The site on this Aerococcus bacteriocin immunity protein poses a mixed chemical problem. Its helices set charged side chains among small nonpolar patches, while a neighboring loop carries leucines, a tryptophan and backbone groups able to form hydrogen bonds. A binder has to cover greasy surface without leaving buried polar groups unpaired.

The target sequence is: MDLKQSFTESLEHLVESLEANHPEARTTRFVRESLAEVKEAEGVALTGQIQQFLEKAPIVKSSEKLDFSVEEKELWRKVLDHKQLGNNLWGLSL

The starting binder is a 120-residue nanobody: QVQLQESGGGLVQAGGSLRLSCAASGSTSSIWSMDWDRQAPGKQRELVATIFSSGSTEYADSVKGRFTISRDNAKNTVYLQMNSLKPEDTAVYYCNAFTIDGDYNSDLYWGQGTQVTVSS

Structure prediction before any mutation:
């Protein structure tokens, strides 16, 4: 499964749960809009949009203090697991 | 736990430059991004600049082209280079760190702030 398909499928599952449980949340809107952008993107633009989403999504989520269910936490983790090693600010993880 | 220490503030004439530093210590590997914010007397705190893990940066419109956020990974330090300073830039400048742990729990840490005063 290629990166676009894997990332898009993980986002689709997350959006479905967020729409059902948090329809008015800013996080839900951000993920929905990001999914639409990723579906339209190819090549270098796609890679850039995935990177930008992974950087910003945790910040957006934290801004509104959503309570995620166990299922939502797993869906969130599967999306964020698309990050590369060393994604902290300093770029190295052991 | 992350501790943040700002430095480099002071008094400068309009048109001058200052470089702020924010040294991070403690659990620095959990830092996902860092911001500089500022707060002038009687005003709300506003975001000035952000640096993300990729090295990407974002700036408030009021400082674009004049301010540059950067990092030194070996020193766990983030900088704000402020050029062409204006009296309107007078404020207390705060650095903050957004952290994410291995379970994707997030937290936010703030420094104590450093005063920047720009005289006309």
């Amino acid at each position: 499964m290629d990166l676009k398909q894997s990332f898009t499928e993980s986002l689709e599952h997350l959006v479905e749960s967020l729409e059902a449980n948090h329809p008015e949340a800013r996080t839900t809107r951000f993920v929905r809009e990001s999914l639409a952008e990723v579906k339209e993107a190819e090549g270098v633009a796609l890679t850039g949009q995935i990177q930008q989403f992974l950087e910003k999504a945790p910040i957006v989520k934290s801004s509104e203090k959503l309570d995620f269910s166990v299922e939502e936490k797993e869906l969130w983790r599967k999306v964020l697991d698309h990050k590369q090693l060393g994604n902290n600010l300093w770029g190295l993880s052991l | 736990q992350v501790q943040l220490q700002e430095s480099g503030g002071g008094l400068v004439q309009a048109g001058g430059s200052l470089r702020l530093s924010c040294a991070a210590s403690g659990s620095t590997s959990s830092i996902w991004s860092m911001d500089w914010d500022r707060q002038a007397p009687g005003k709300q705190r506003e975001l000035v600049a952000t640096i993300f893990s990729s090295g990407s940066t974002e700036y408030a419109d009021s400082v674009k082209g004049r301010f540059t956020i950067s990092r030194d990974n070996a020193k766990n330090t983030v900088y704000l280079q402020m050029n062409s300073l204006k009296p309107e830039d007078t404020a207390v400048y705060y650095c903050n760190a957004f952290t994410i742990d291995g379970d994707y729990n997030s937290d936010l840490y703030w420094g104590q702030g450093t005063q920047v005063t720009v005289s006309s």

Residues are numbered sequentially along each chain, without an antibody numbering scheme, and CDR1 to CDR3 are the nanobody's variable loops. All structures and outcomes here are computed predictions, untested by experiment. Every edit is to the binder, and each mutant is built from and compared with the current lead, initially the starting nanobody.

## Mutant 1

Leu108Ser changes a CDR3 residue with no steady target contact. Is this mutant predicted to bind more strongly than the current lead?

Yes, it is modelled as stronger and becomes the current lead. Ser108 also stays clear of the target, and binder Ser53 loses a hydrogen bond to the backbone of target Asn87. The contacts do not explain the gain.

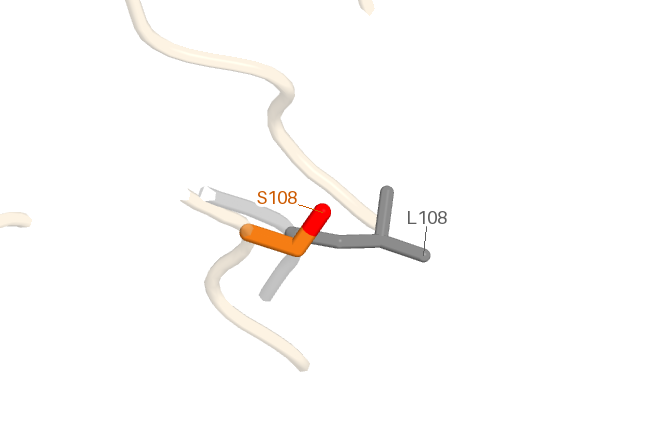
Leu108Ser is shown with the old side chain gray and the new one orange; target residues, blue in these close-ups, are too distant to appear. These views use one predicted model apiece and draw its polar contacts as dashes; only those that persist from model to model count as bonds in the text.

## Mutant 2

Ser29Gln/Ser33Phe alters CDR1, where Ser29 hydrogen-bonds through its backbone to target Asn88 and Ser33 grazes target Ile59. Would I regret ordering it, judging by predicted binding?

Probably, since predicted binding gets far worse. No reliable bound arrangement emerges. Phenylalanine may be too large for the serine's space, but either edit could be responsible.

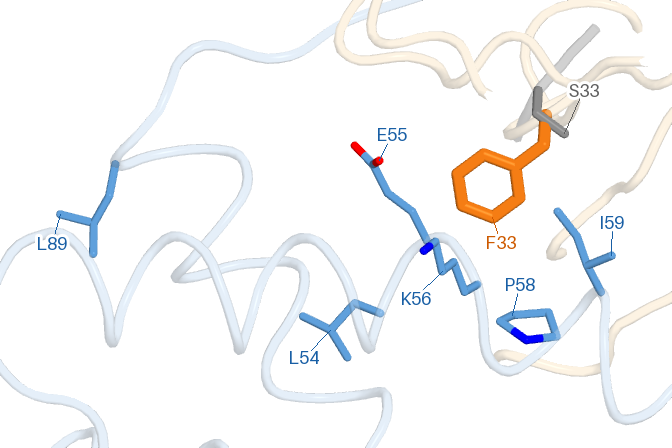
Ser33Phe is shown with target residues including Glu55, Pro58 and Ile59.

## Mutant 3

In CDR2, Ser54 hydrogen-bonds to target Glu55 and Glu58 forms a salt bridge with target Lys56. In CDR3, Phe98 rests on target Pro58, Ile59 and Ser62. If we make Ser54His/Glu58Trp/Phe98Tyr, do we lose predicted affinity?

Yes, computed affinity falls sharply, and the binder cannot be placed with confidence. Replacing two well-matched polar groups with rings is a plausible cause, though the added hydroxyl at binder position 98 may also matter.

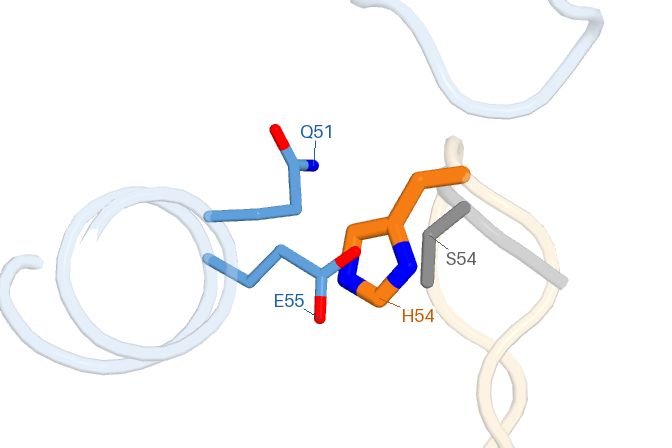
Ser54His is laid onto the earlier pose beside target Gln51 and Glu55.

## Mutant 4

Ile31Tyr replaces a CDR1 residue that lies against target Leu89 and shares a backbone-to-backbone hydrogen bond with it. Is this a stronger binder than the current lead in the prediction?

No, it is predicted to be far weaker, with no dependable pose. This single edit suggests that a long, polar-tipped ring fits poorly where compact isoleucine meets the target loop.

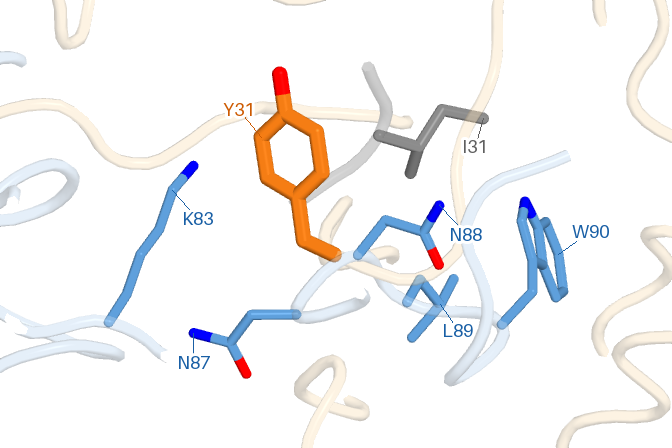
Ile31Tyr is overlaid on the earlier pose near target Asn88, Leu89 and Trp90.

## Mutant 5

Phe52Ile/Phe98Leu removes two rings. Phe52 in CDR2 covers target Glu55, Lys56 and Ile59, while Phe98 in CDR3 covers target Pro58, Ile59 and Ser62. Is this an order I would expect to regret?

Probably, as modelled binding is much worse and the pose is uncertain. Both replacements remain hydrophobic, so the breadth or flatness of at least one ring may matter against this helix.

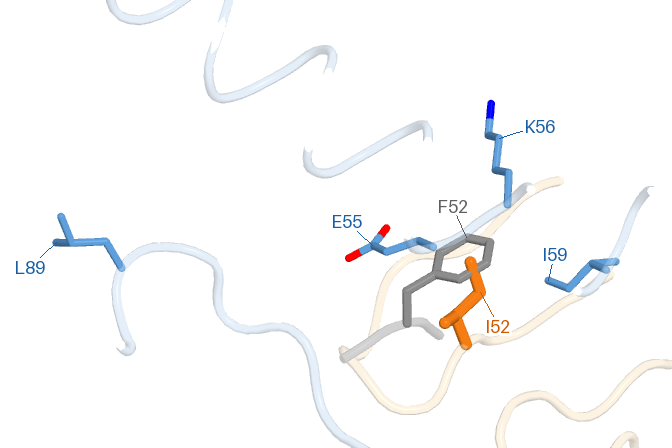
Phe52Ile appears with target Glu55, Lys56, Ile59 and Leu89.

## Mutant 6

Tyr104 in CDR3 leans on target Arg77 and Leu80 and hydrogen-bonds to target Asp81 and the Leu80 backbone. Binder Ser33 and Ser106 brush target Ile59 and Ser62, respectively. Does making Ser33Ala/Tyr104Phe/Ser106Met cost predicted affinity?

Yes, predicted affinity drops steeply, and no convincing complex forms. Losing the tyrosine hydroxyl could leave the target aspartate without a partner, but the serine edits may share the blame.

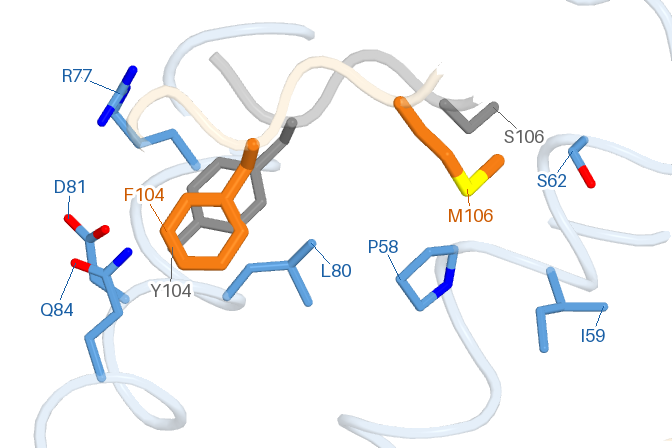
Tyr104Phe and Ser106Met appear with target residues including Ser62, Arg77, Leu80 and Asp81.

## Mutant 7

Phe52Pro/Ser54Val/Asp103Tyr replaces the ring on target Glu55, Lys56 and Ile59, the serine bonded to target Glu55, and a CDR3 aspartate just reaching target Arg77. Is the mutant expected to bind more tightly than the current lead?

No, it is computed to be far weaker, and its placement is unreliable. Proline may distort CDR2, and valine's side chain cannot hydrogen-bond, but neither effect is isolated.

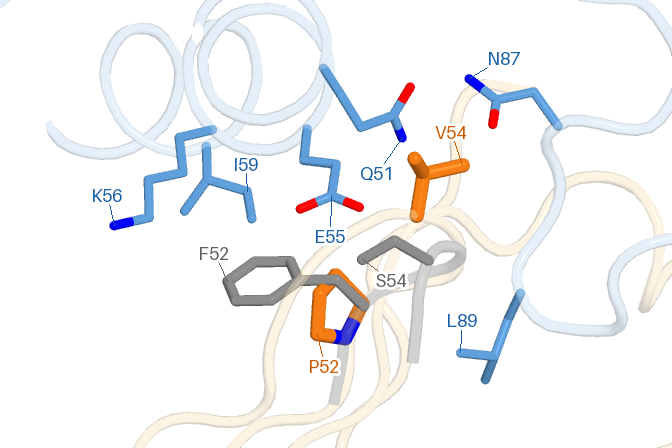
Phe52Pro and Ser54Val are laid onto the earlier pose near target Gln51, Glu55, Lys56 and Ile59.

## Mutant 8

Ser106Asn enlarges a CDR3 residue that only skims target Ser62. Would the binding prediction make me regret ordering it?

Probably, because predicted binding gets worse. Asn106 makes only glancing contact with target Pro58 and Ser62. The larger amide may crowd this edge or shed water without earning a hydrogen bond in return.

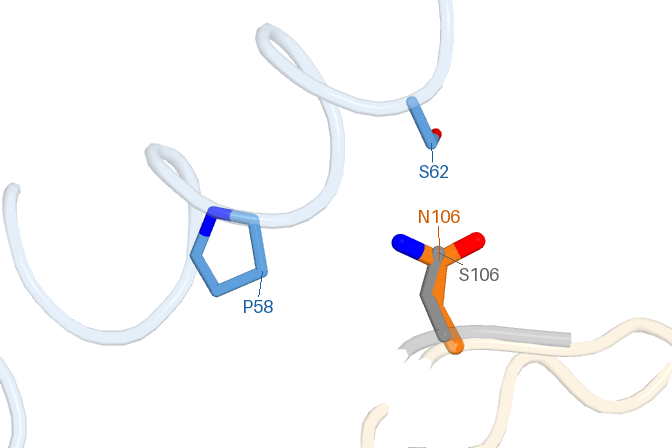
Ser106Asn is shown beside target Pro58 and Ser62.

## Mutant 9

Ser53 in CDR2 lightly touches target Gln51, Glu55, Asn88 and Leu89, while binder Ser30 and Asn105 make no lasting contact. If we make Ser30Asn/Ser53Tyr/Asn105Asp, do we lose modelled affinity?

No, we gain predicted affinity, and all three edits pass into the current lead. Tyr53 settles against target Glu55, Lys83 and Leu89, while the other two new residues stay off the target. The pose shifts: binder Ser56 gains a hydrogen bond to target Glu55, framework Arg71 meets target Trp90, and binder Tyr104 loses its bond to the target Leu80 backbone. A ring filling space between helix and loop is the likeliest explanation, although the tyrosine is not tested alone.

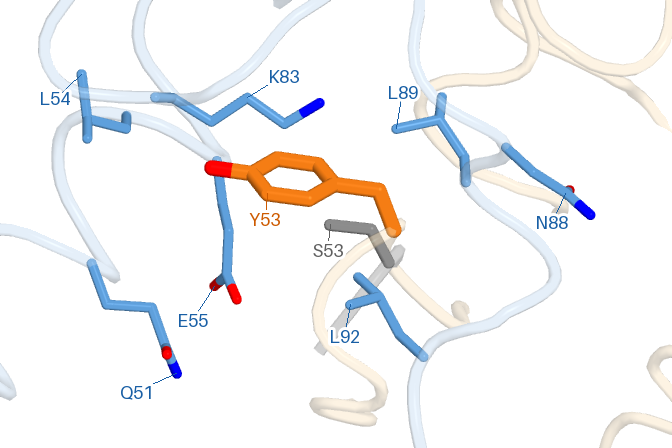
Ser53Tyr appears among target residues including Gln51, Glu55, Lys83 and Leu89.

## Mutant 10

Ile51Leu/Ser106Gly changes a CDR2 residue with no steady contact in the current lead and the CDR3 serine skimming target Ser62. Is this mutant a stronger predicted binder?

Yes, it is modelled as stronger, and both edits are carried forward. Leu51 nestles against target Leu89 and Trp90, while Gly106 still only grazes target Ser62. Binder Trp32 gains contact with target Ile59 and Leu92, and binder Phe52 with target Lys56. Binder Tyr53 leaves target Lys83, and framework Val78 leaves target Trp90. Leucine's different branching may reach the greasy loop better, and glycine may ease crowding, but their shares cannot be separated.

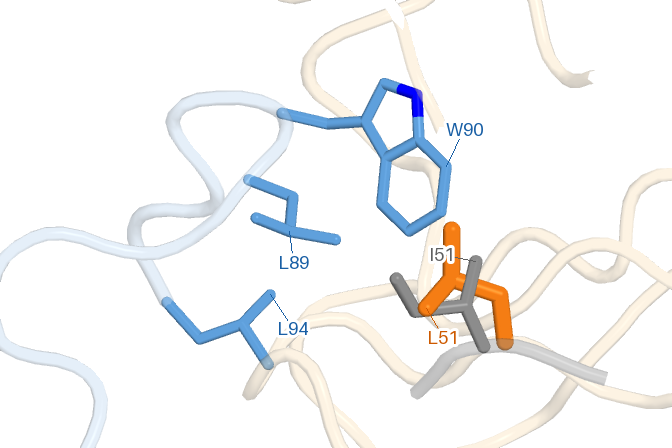
Ile51Leu is shown with target Leu89, Trp90 and Leu94.

## Mutant 11

Binder Tyr53 now contacts target Glu55, Leu85, Asn88, Trp90 and Leu92, hydrogen-bonds to target Gln51, and pairs backbones with target Leu89. Nearby, binder Gly55 just reaches that leucine. Should I expect to regret ordering Tyr53Ala/Gly55Trp?

Probably, for computed binding worsens. Ala53 touches only target Leu89, and Trp55 finds no steady partner. Binder Trp32, Leu51 and Glu58 also lose some packing. Bulk added two positions away apparently cannot replace the missing ring.

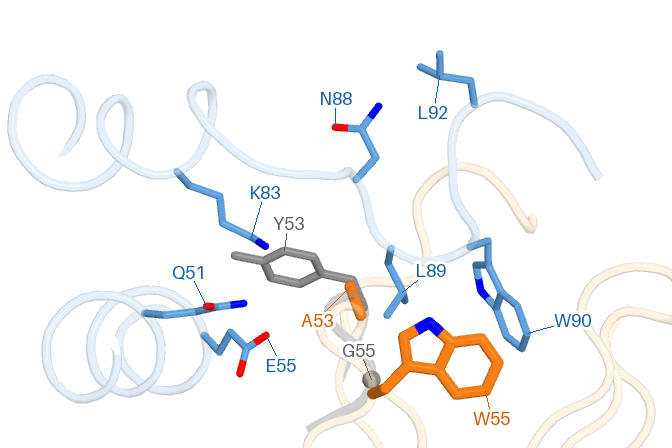
Tyr53Ala and Gly55Trp appear with target residues including Gln51, Glu55, Leu89 and Trp90.

## Mutant 12

Binder Ile31 now rests on target Trp90. In CDR3, Asp101 brushes target Leu94 and Asp103 forms a salt bridge with target Arg77. Do we give up predicted affinity with Ile31Thr/Asp101Ile/Asp103Ile?

Yes, predicted affinity falls a long way, and no trustworthy pose remains. Isoleucine cannot pair with arginine's charge, and threonine offers tryptophan less nonpolar surface, so several losses may combine.

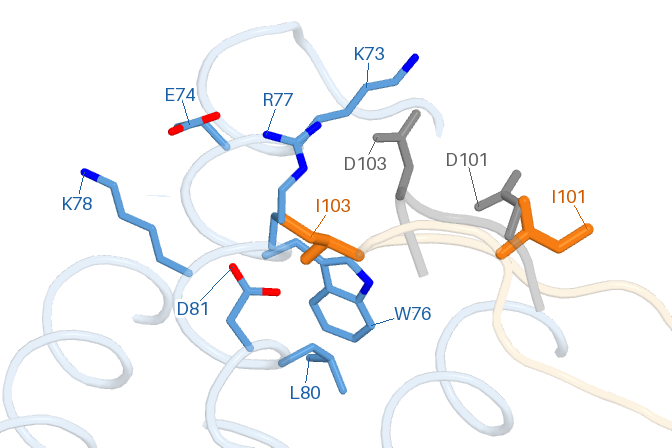
Asp103Ile and Asp101Ile are overlaid on the earlier pose near target Glu74, Arg77 and Asp81.

## Mutant 13

Ser29Asp/Tyr104Asp adds two negative charges. Binder Ser29 skirts the target loop from Trp90 to Ser93. Binder Tyr104 lies against target Arg77, Leu80, Asp81, Lys83 and Leu94, with hydrogen bonds to target Trp76, Leu80, Asp81 and Lys83. Is the mutant predicted to outbind the current lead?

No, it is modelled as weaker. Asp29 remains marginal, and Asp104 merely grazes target Lys61. A short carboxylate probably cannot fill the tyrosine's place and may be repelled by target Asp81, though the CDR1 edit could contribute.

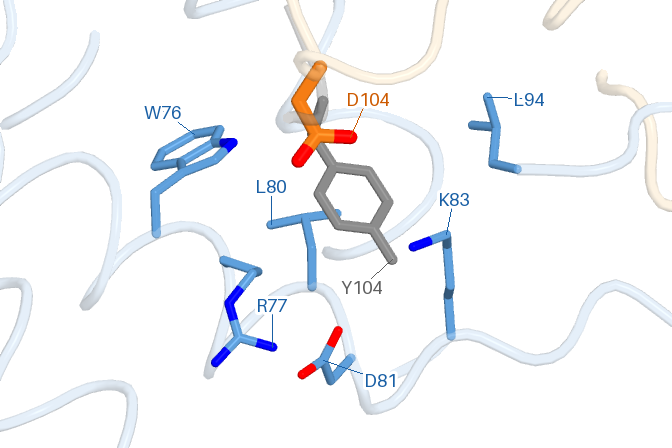
Tyr104Asp is shown with target Trp76, Arg77, Leu80, Asp81, Lys83 and Leu94.

## Mutant 14

Thr28Ser removes a methyl group from a CDR1 residue in faint contact with target Trp90. Going by predicted binding, would I regret this order?

Not really, since predicted binding is about the same, and the current lead stays. Ser28 keeps the faint contact, suggesting that the methyl does little. Binder Tyr53, Glu58 and Ile100 lose some packing at no evident cost.

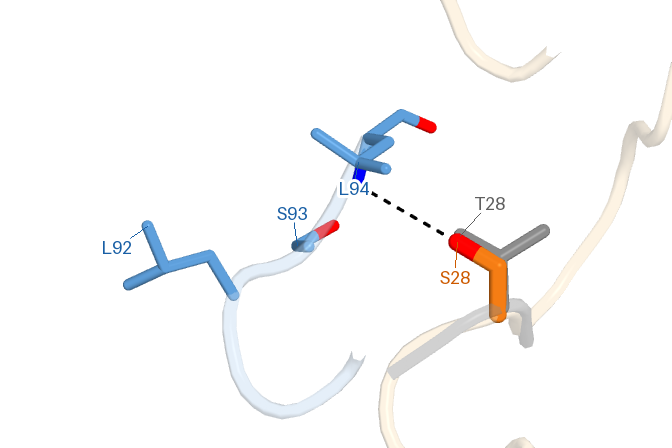
Thr28Ser appears near target Leu92, Ser93 and Leu94.

## Mutant 15

Ile31Met/Tyr53Arg/Gly102His replaces the isoleucine on target Trp90, the tyrosine spanning the target's helix and loop, and a CDR3 glycine brushing target Arg77 and Leu94. If we make it, is affinity expected to drop?

Yes, computed affinity falls. Met31 keeps the contact with target Trp90, Arg53 meets only that tryptophan, and His102 skims target Arg77. Binder Trp32 and Phe52 lose some packing. Flexible, charged arginine seems a poor substitute for the ring, although the other edits cloud the comparison.

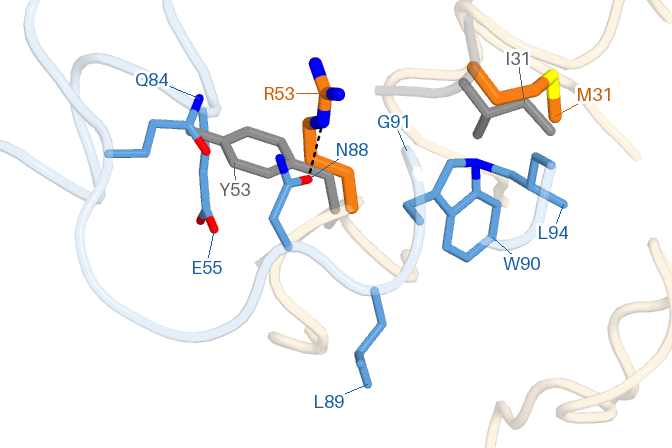
Tyr53Arg and Ile31Met appear with target residues including Glu55, Asn88, Leu89 and Trp90.

## Mutant 16

In CDR1, Ser29 and Asn30 sit at the fringe of the target loop near Leu92, while binder Tyr104 engages the patch around target Asp81. Is Ser29Gly/Asn30Ser/Tyr104Asp modelled as stronger than the current lead?

No, it is predicted to be far weaker. None of the new residues holds a target contact, and the pose shifts. Binder Ile31 and Met34 come away from target Trp90, although binder Tyr53 gains target Lys83 and binder Ser56 bonds to target Gln51. Both mutants carrying Tyr104Asp fare poorly, which points toward that edit, and the larger loss here may reflect a loosened CDR1.

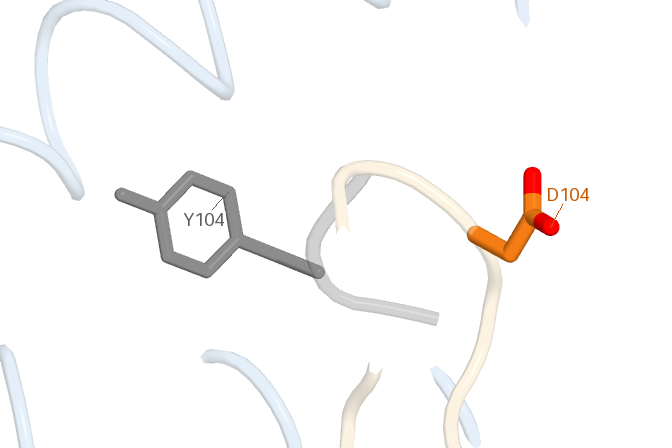
Tyr104Asp is shown with the old binder laid onto the new pose and no target residue near enough to draw.

## Mutant 17

Thr99Val swaps a hydroxyl for a methyl at a CDR3 position without steady target contact. Would I regret ordering it on the strength of the prediction?

Not really, as modelled binding is essentially unchanged, and the edit is not kept. Val99 also stays off the target, and its similar shape probably explains the tolerance. Binder Trp32 gains contact with target Leu80, while binder Phe52 and Glu58 lose packing against target Lys56.

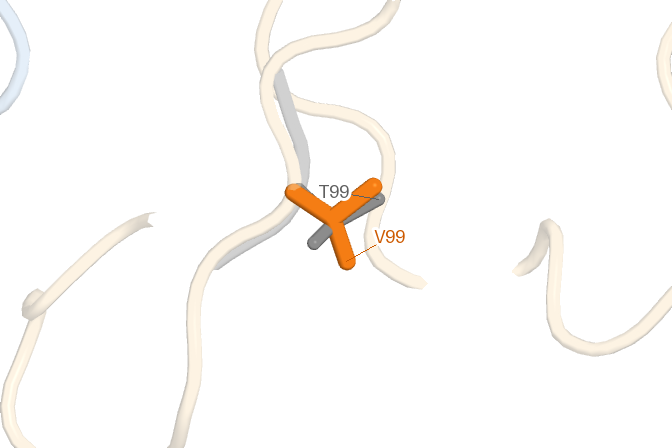
Thr99Val is shown with no target residue within drawing distance.

## Mutant 18

Gly55 in CDR2 only just reaches target Leu89. If we make Gly55Ala, do we lose predicted affinity?

No, predicted affinity is roughly kept, and the current lead stands. Ala55 now rests against target Leu89. There seems to be room for a methyl group, but the extra contact brings no clear benefit.

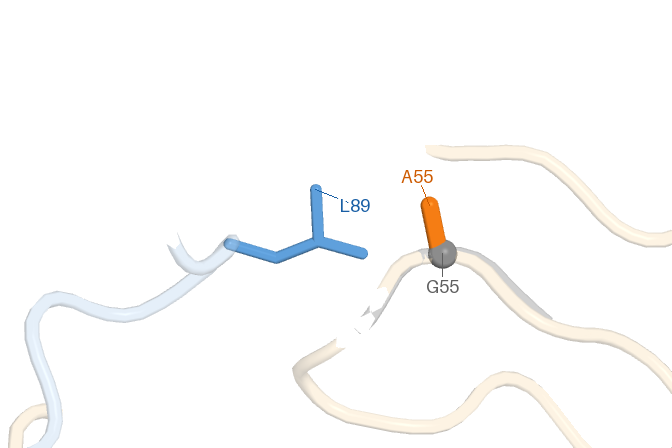
Gly55Ala is shown beside target Leu89.

## Mutant 19

Ser29Phe/Tyr53Ile replaces the serine skirting target Trp90 to Ser93 and the tyrosine that links target Gln51 and Glu55 with the loop. Is this a stronger predicted binder than the current lead?

No, it is computed to be far weaker. Phe29 finds no stable contact, and Ile53 meets target Leu89 and Trp90 without the former hydrogen bonds. Binder Trp32, Leu51 and Glu58 lose some packing. Hydrophobicity alone seems insufficient at binder position 53, though the new CDR1 ring may also hurt.

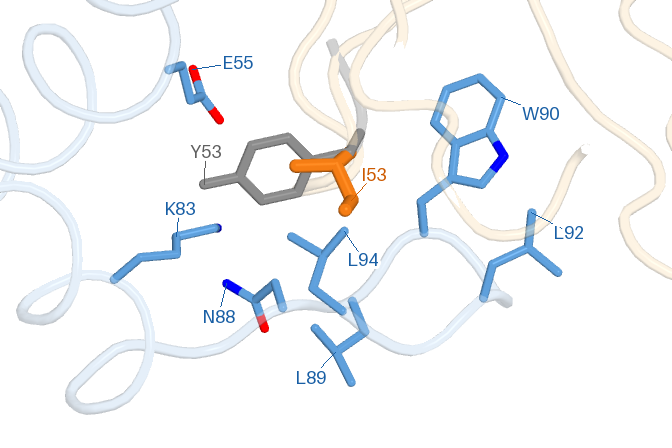
Tyr53Ile appears with target residues including Glu55, Leu89, Trp90 and Leu92.

## What this target wants

The best design overall is mutant 10, which carries Ser30Asn/Ile51Leu/Ser53Tyr/Asn105Asp/Ser106Gly/Leu108Ser. It is predicted to bind far better than the start, with a confidently modelled interface.

Its sequence is: QVQLQESGGGLVQAGGSLRLSCAASGSTSNIWSMDWDRQAPGKQRELVATLFYSGSTEYADSVKGRFTISRDNAKNTVYLQMNSLKPEDTAVYYCNAFTIDGDYDGDSYWGQGTQVTVSS

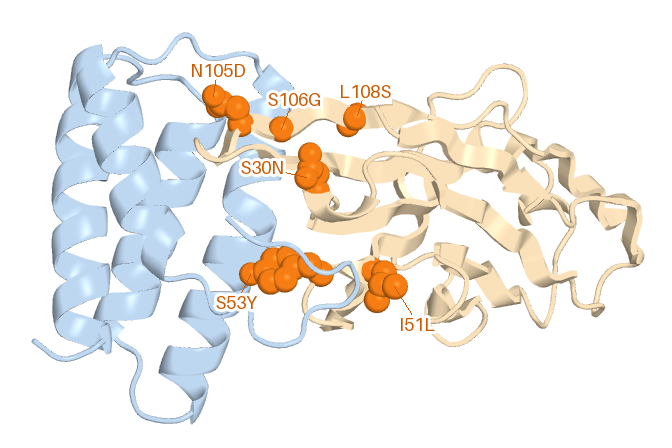
The final complex shows the target in pale blue and the binder in pale orange, with side chains that differ from the start as orange spheres.

The predictions favor nonpolar cover for the target loop around Leu89 and Trp90, supplied by binder Ile31, Met34 and Leu51, with framework Arg71 bonding to the loop backbone. Binder Trp32 and Tyr53 bridge loop and helix, Phe52 and Phe98 lay rings along that helix, and Tyr104 combines packing with hydrogen bonds around target Asp81. Support for the rings at binder positions 52, 53, 98 and 104 comes from combined edits, so their individual importance is inferred.

Around these contacts, the models favor matched polar partners: binder Ser54 and Ser56 for target Glu55, and binder Glu58, Asp103 and Asp105 for target Lys56, Arg77 and Lys61, respectively. A very small residue appears to suit binder position 106, while conservative edits at 28, 55 and 99 make little difference. The predictions argue against tyrosine at binder position 31, added bulk at 106, and combinations that strip away the interface rings or the partners of the target's charges.